# Side-chain replacements in a minibinder for a putative nucleic acid-binding protein

The target is a putative nucleic acid-binding protein from Actinomycetes.

Target sequence: MGLMLDTSAVIGWVELQDAGLVRWLLEAADDGVPAIHAVTLGELERGVLEAPDEATKARRGATLRFSREELTVVPLSASAEQAHLFGVVSSAVSRKVSHNDCWITAAALEADDALVTMDHRLAEQLRSAVDGEGHLADWLAARERTLEIKYCSR

Starting binder sequence: SPLRRYLPRMSRIVGDILDVISEGRASPSTPGSPLLRLVEKNSAEMLEVRVERARRLYEEEERARR

Predicted starting complex, target first:
């Protein structure tokens, strides 16, 4: 089973060394390299450019470099499947959930990865969509699948 | 060490990571897994970043005392 990390989980692990998330990764470790979506690299790039001082810029730059060089990067794909799954996910969650999070979730669904997040709203919205009625629940039911969500609080 | 006051959070995190690694090696887990190696590598690299910041702060304080 693979792991897809959203931007909150990448920052929480790679940059912030959140103890709970790090311990979870070490104790539940798979043999596989975790995946991220290309939109997460875009968010990390923006964070480097917006850094308010040199120390923050250096820390965010190190996070970006590690993520780009060591993790599996899933592209933003024009394929019909990823685009369809973006539509399925974005229709099933609040409009307050970012489009980037919808792309990341679409990629997790396409790869049948667990989604790892530290974002409470995303985790709750996706849990509700998976357990409820709607296009995401229907898509999963038709395939006898679920979306595994690993929510790690701060 | 004069840098210690700038690193207390990082020292604790490193200690926690080493404890988990030691526990993992004592269990039937796979200590050589790619994810485990990435966690270890990331922790070492982030420690280097924080040590460099601590060094810069120390040098700035020494310069200001002149």
């Amino acid at each position: 089973m693979g792991l897809m990390l959203d931007t909150s989980a990448v920052i929480g692990w790679v940059e912030l060394q959140d103890a709970g998330l790090v311990r979870w990764l070490l104790e539940a470790a798979d043999d596989g390299v975790p995946a991220i979506h290309a939109v997460t690299l875009g968010e990390l790039e923006r964070g480097v450019l917006e850094a308010p001082d040199e120390a923050t810029k250096a820390r965010r730059g190190a996070t970006l470099r590690f993520s780009r060089e060591e993790l599996t990067v899933v592209p933003l794909s024009a394929s019909a499947e990823q685009a369809h799954l973006f539509g399925v996910v974005s229709s099933a969650v609040s409009r307050k959930v970012s489009h980037n999070d919808c792309w990341i979730t679409a990629a997790a669904l396409e790869a049948d990865d667990a989604l790892v997040t530290m974002d409470h709203r995303l985790a709750e919205q996706l849990r509700s969509a998976v357990d409820g009625e709607g296009h995401l629940a229907d898509w999963l039911a038709a395939r006898e699948r679920t979306l595994e969500i690993k929510y790690c609080s701060r | 060490s004069p840098l210690r006051r700038y690193l207390p959070r990082m020292s604790r995190i490193v200690g926690d990571i080493l404890d988990v690694i030691s526990e993992g090696r004592a269990s039937p887990s796979t200590p050589g897994s790619p994810l485990l190696r990435l966690v270890e590598k990331n922790s070492a690299e982030m420690l280097e970043v924080r040590v460099e910041r601590a060094r810069r702060l120390y040098e700035e304080e020494e310069r200001a005392r002149r």

All structures and binding effects here are computed rather than measured, and they may be mistaken.

## 1. Lysine in place of Ser29

Binder Ser29 lies in a loop and makes no lasting contact with the target. Per the model, lysine here probably enhances recognition of the target.

Lys29 hydrogen-bonds to the backbone of target Leu25 and Ala29 and rests against Leu26 and Asp31. Its length likely carries a hydrogen-bond donor across a gap that serine cannot span. This variant becomes the working design.

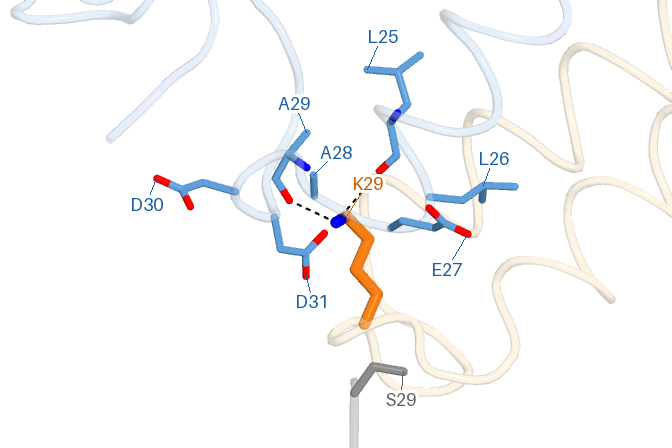
Lysine (orange) in place of binder Ser29 (gray), with target residues Leu25 through Asp31 in blue. The close-ups each come from a single predicted structure, whose polar contacts are dashed; a bond that most other predictions lack is treated as absent in the text.

## 2. Glutamate in place of Ser33

Ser33, also a binder loop residue, hydrogen-bonds to target Asp31. Predicted affinity with glutamate shows a steep decline from the working design.

No reliable bound arrangement emerges. A likely cause is that glutamate removes a hydrogen-bond donor and brings a negative charge beside the target's aspartate. Ser33 stays.

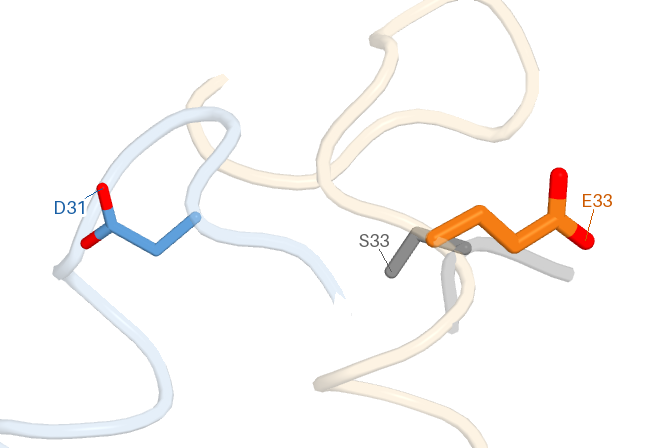
Glutamate in place of binder Ser33, with target Asp31.

## 3. Glutamine in place of Asn42

In the binder's second helix, Asn42 hydrogen-bonds to the backbone of target Val14 and lies against Val14 and Phe66. Glutamine probably impairs binding, according to the prediction.

The variant's position on the target is uncertain. Glutamine keeps the amide, but its extra methylene may push that group out of register with the target backbone. Asn42 is retained.

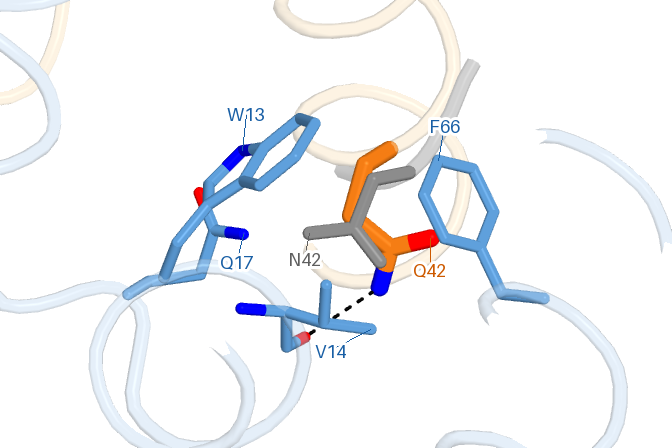
Glutamine in place of binder Asn42, with target Trp13, Val14, Gln17 and Phe66.

## 4. Leucine in place of Asn42

This replacement puts a hydrocarbon of similar size where binder Asn42 meets target Val14 and Phe66. Modelled binding is, tentatively, much reduced.

The new contacts cannot be assigned. Leucine has no way to hydrogen-bond to the target backbone, which suggests that filling the space is not enough. The working design keeps asparagine.

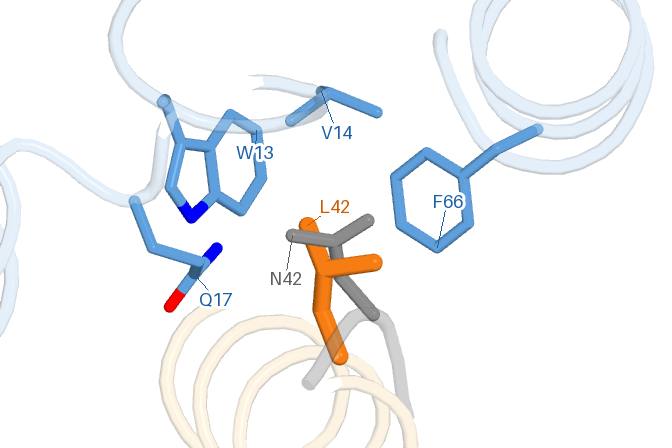
Leucine in place of binder Asn42, with target Trp13, Val14, Gln17 and Phe66.

## 5. Tyrosine in place of Lys29

Binder Lys29 reaches the backbone of target Leu25 and Ala29 while touching Leu26 and Asp31. The computed verdict on the tyrosine variant is detrimental.

The model offers no dependable complex. A rigid, neutral ring may be unable to reproduce the hydrogen bonds of lysine's flexible, charged tip. Lys29 remains.

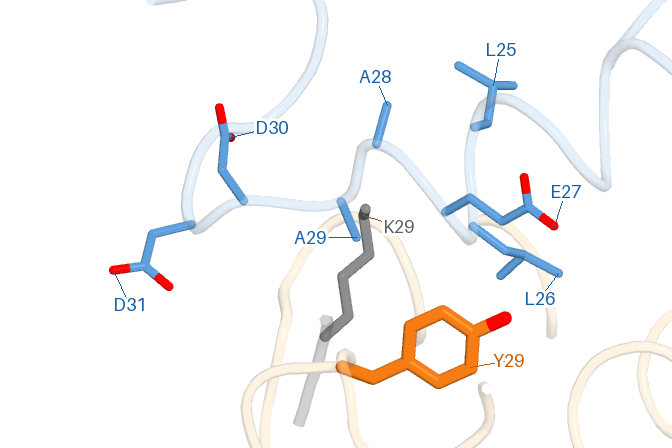
Tyrosine in place of binder Lys29, with target Leu25 through Asp31.

## 6. Tyrosine in place of Leu38

Leu38, in the binder's second helix, nestles among target Trp13, Val33, Phe66 and Glu70. When tyrosine is introduced, contact with the target is expected to weaken greatly.

The binder finds no convincing placement. This largely nonpolar pocket plausibly lacks room for the ring and its hydroxyl. The replacement is dropped.

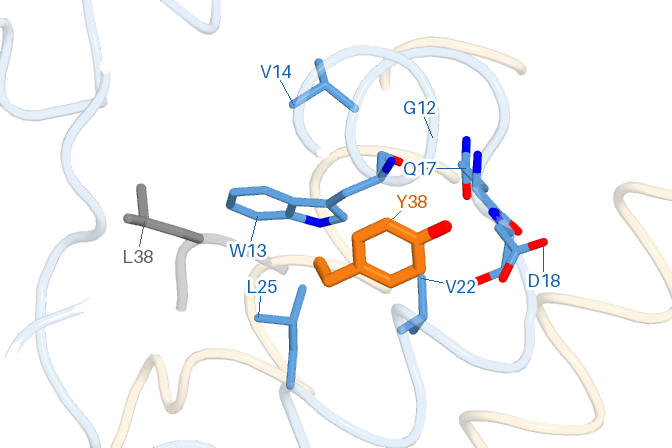
Tyrosine in place of binder Leu38, overlaid on the earlier design's pose, with target residues including Trp13, Val14, Gln17 and Val22.

## 7. Isoleucine in place of Leu38

Here an isomer replaces binder Leu38 in the pocket lined by target Trp13, Val33, Phe66 and Glu70. Per the model, isoleucine probably impairs recognition severely.

No trustworthy structure shows why. Size and hydrophobicity hardly change, so shape is the likely issue: isoleucine branches nearer the backbone and may fit the pocket poorly. Leu38 stays.

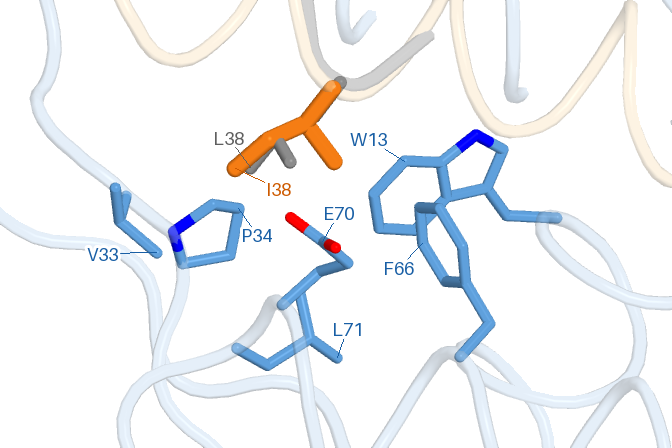
Isoleucine in place of binder Leu38, with target Trp13, Val33, Pro34, Phe66, Glu70 and Leu71.

## 8. Arginine in place of Lys29

Arginine preserves the positive charge of binder Lys29, which hydrogen-bonds to the backbone of target Leu25 and Ala29. Predicted affinity falls far below that of the working design.

The bound geometry is unresolved. Charge alone seems insufficient, and the broad guanidinium group may not fit where a compact amine does. Lysine is kept.

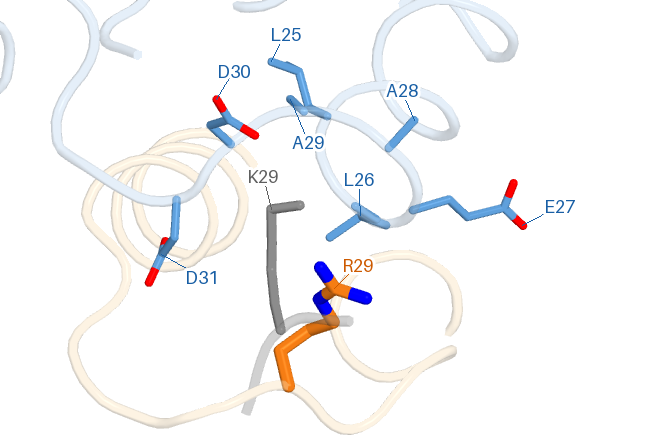
Arginine in place of binder Lys29, overlaid on the earlier design's pose, with target Leu25 through Asp31.

## 9. Aspartate in place of Val39

Val39, on the binder's second helix, presses against target Trp13 and Leu26. Aspartate is predicted to impair binding sharply.

The model cannot place this variant with assurance. Burying a carboxylate against nonpolar side chains would strip away its water with little compensation, which probably explains the loss. Val39 remains.

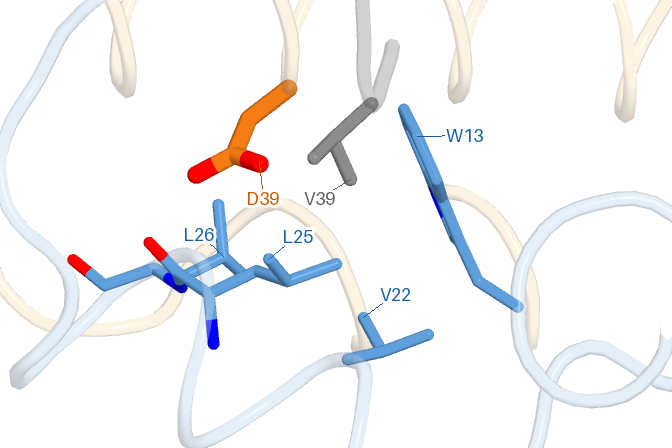
Aspartate in place of binder Val39, overlaid on the earlier design's pose, with target Trp13, Val22, Leu25 and Leu26.

## 10. Tryptophan in place of Arg50

Farther along the second helix, binder Arg50 has no consistent partner on the target. With tryptophan, modelled binding is tentatively improved.

Trp50 lies against target Arg59, while binder Leu35 loses a contact with target Asp31. An indole ring pairs well with arginine, and removing a positive charge near Arg59 may also help. Trp50 joins Lys29 in the working design.

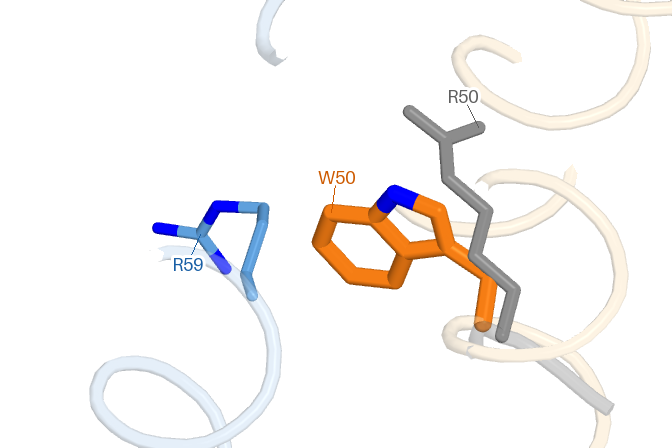
Tryptophan in place of binder Arg50, with target Arg59.

## 11. Isoleucine in place of Val20

Val20, in the binder's first helix, touches target Val22. The model judges the isoleucine variant essentially inconsequential.

Ile20 reaches target Leu26 as well as Val22, and binder Lys29 regains contacts with target Leu25 and Asp31. However, binder Ile17, Ser27 and Lys41 lose contacts, and binder Glu23 approaches the like-charged target Glu27. These shifts may cancel out. Val20 stays.

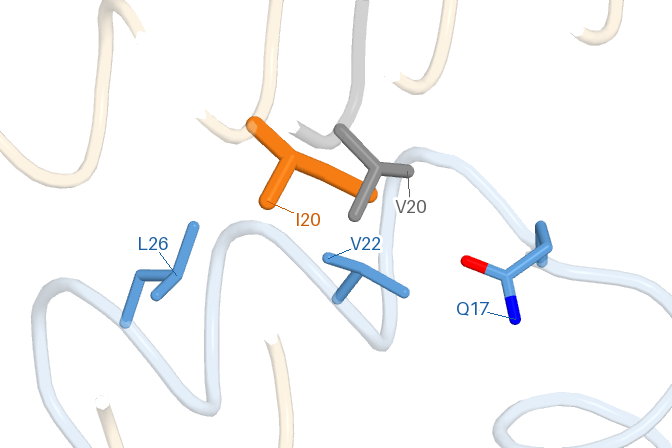
Isoleucine in place of binder Val20, with target Gln17, Val22 and Leu26.

## 12. Phenylalanine in place of Asn42

Binder Asn42 now hydrogen-bonds to target Gln17 as well as the Val14 backbone, and still touches Phe66. With phenylalanine, predicted contact with the target weakens greatly.

No credible complex results. The ring adds bulk and can make neither hydrogen bond, consistent with a site that needs a short polar group. Asn42 is kept.

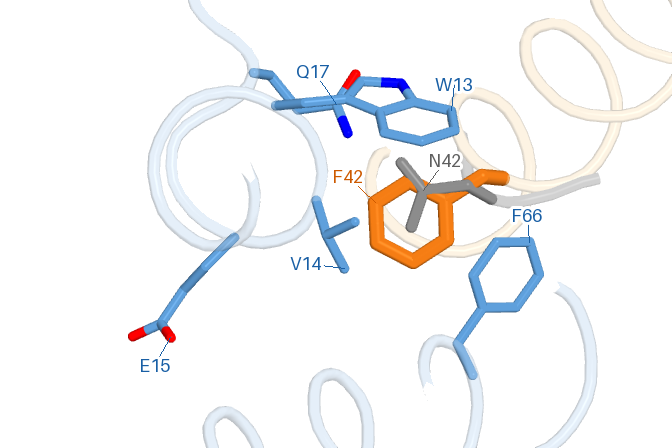
Phenylalanine in place of binder Asn42, with target Trp13, Val14, Glu15, Gln17 and Phe66.

## 13. Phenylalanine in place of Lys29

In the working design, binder Lys29 rests on target Leu26 and hydrogen-bonds to the backbone of target Ala29. Per the model, phenylalanine probably causes a large loss of recognition.

Its contacts remain uncertain. The ring offers the backbone no donor and, like tyrosine and arginine, may be too broad for the site. Lys29 is retained.

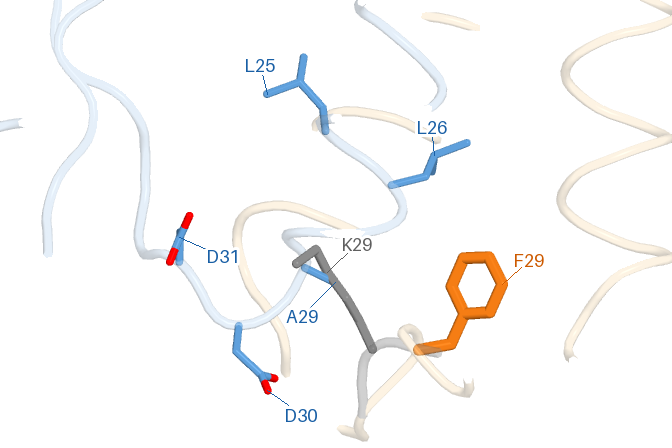
Phenylalanine in place of binder Lys29, with target Leu25, Leu26, Ala29, Asp30 and Asp31.

## 14. Phenylalanine in place of Leu38

This replacement enlarges binder Leu38, among target Trp13, Val33, Phe66 and Glu70, without adding polarity. Computed affinity drops steeply from that of the working design.

The model settles on no clear binding mode. Taken with tyrosine and isoleucine, the result suggests a pocket closely matched to leucine's shape. Leu38 remains.

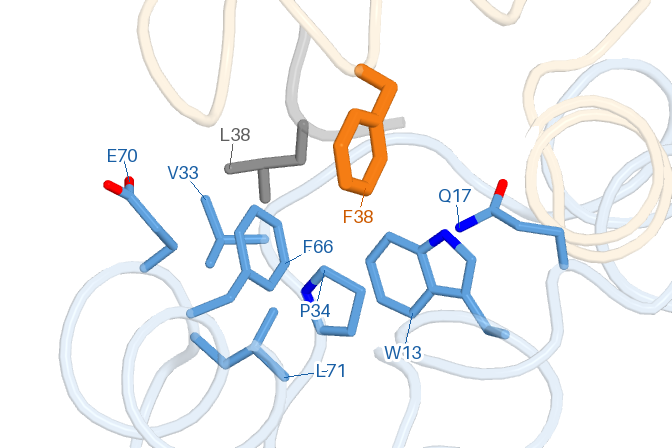
Phenylalanine in place of binder Leu38, overlaid on the earlier design's pose, with target residues including Trp13, Val33, Phe66 and Glu70.

## 15. Leucine in place of Ser43

Ser43, in the binder's second helix, hydrogen-bonds to target Gln17. Leucine probably improves binding greatly, according to the prediction.

Leu43 only grazes Gln17, so its own contacts do not explain the gain. Elsewhere, binder Ile17 meets target Val22, and binder Val20 meets target Ala19 and Arg23, while binder Ser27 and Pro28 release target Leu26 and Glu27. Leucine favors helices more than serine does and may stabilize the binder or adjust how it sits. The working design takes up Leu43.

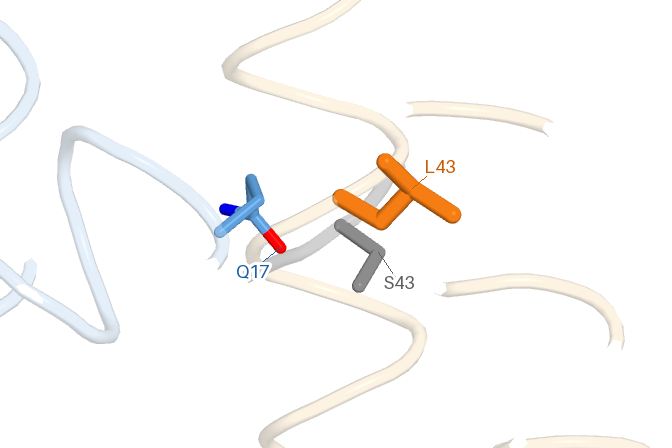
Leucine in place of binder Ser43, with target Gln17.

## 16. Valine in place of Ile17

Ile17, in the binder's first helix, contacts target Val22. With valine, predicted binding is tentatively unchanged.

Val17 touches target Gln17 and Ala19 instead, while binder Val20 loses its contact with Ala19. This appears to be an even exchange, and Ile17 stays.

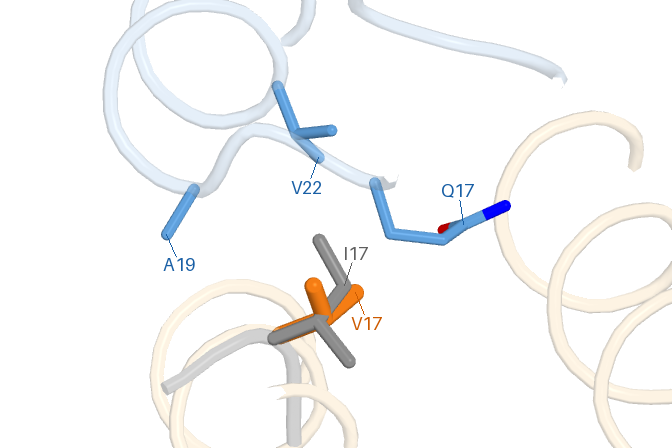
Valine in place of binder Ile17, with target Gln17, Ala19 and Val22.

## What the predictions favor

The best design carries lysine in place of Ser29, leucine in place of Ser43 and tryptophan in place of Arg50. It is predicted to bind far better than the starting design, and its interface is modelled with confidence.

Final binder sequence: SPLRRYLPRMSRIVGDILDVISEGRASPKTPGSPLLRLVEKNLAEMLEVWVERARRLYEEEERARR

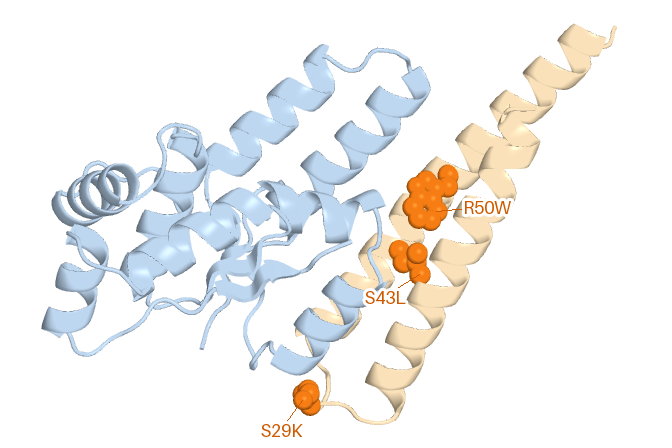
The whole final complex, with the target pale blue, the binder pale orange and the side chains that differ from the start as orange spheres.

The predictions favor an interface centered on the binder's second helix. Binder Leu35, Leu38 and Val39 cover a nonpolar target surface that includes Trp13, Leu26 and Phe66. Position 38 prefers leucine to its isomer isoleucine or to either aromatic residue tried, and position 42 prefers asparagine, whose short amide reaches target Gln17 and the Val14 backbone. Binder Glu23, Lys41 and Glu45 form salt bridges with target Arg23, Glu70 and Arg65, respectively, although no variant tests them.

In the binder's loop, the model favors serine at 33 and lysine at 29, which finally hydrogen-bonds to the backbone of target Glu27. It also favors leucine at 43, perhaps indirectly, and tryptophan at 50, whose target partner shifts from Arg59 to Gln17 in the final complex. Binder positions 17 and 20 accept either valine or isoleucine.

The predictions argue against acidic side chains at binder positions 33 and 39, aromatic rings at 29, 38 and 42, and leucine at 42. They also disfavor three seemingly conservative choices: arginine at 29, isoleucine at 38 and glutamine at 42. At those sites, the target appears to need a particular shape as well as suitable chemistry.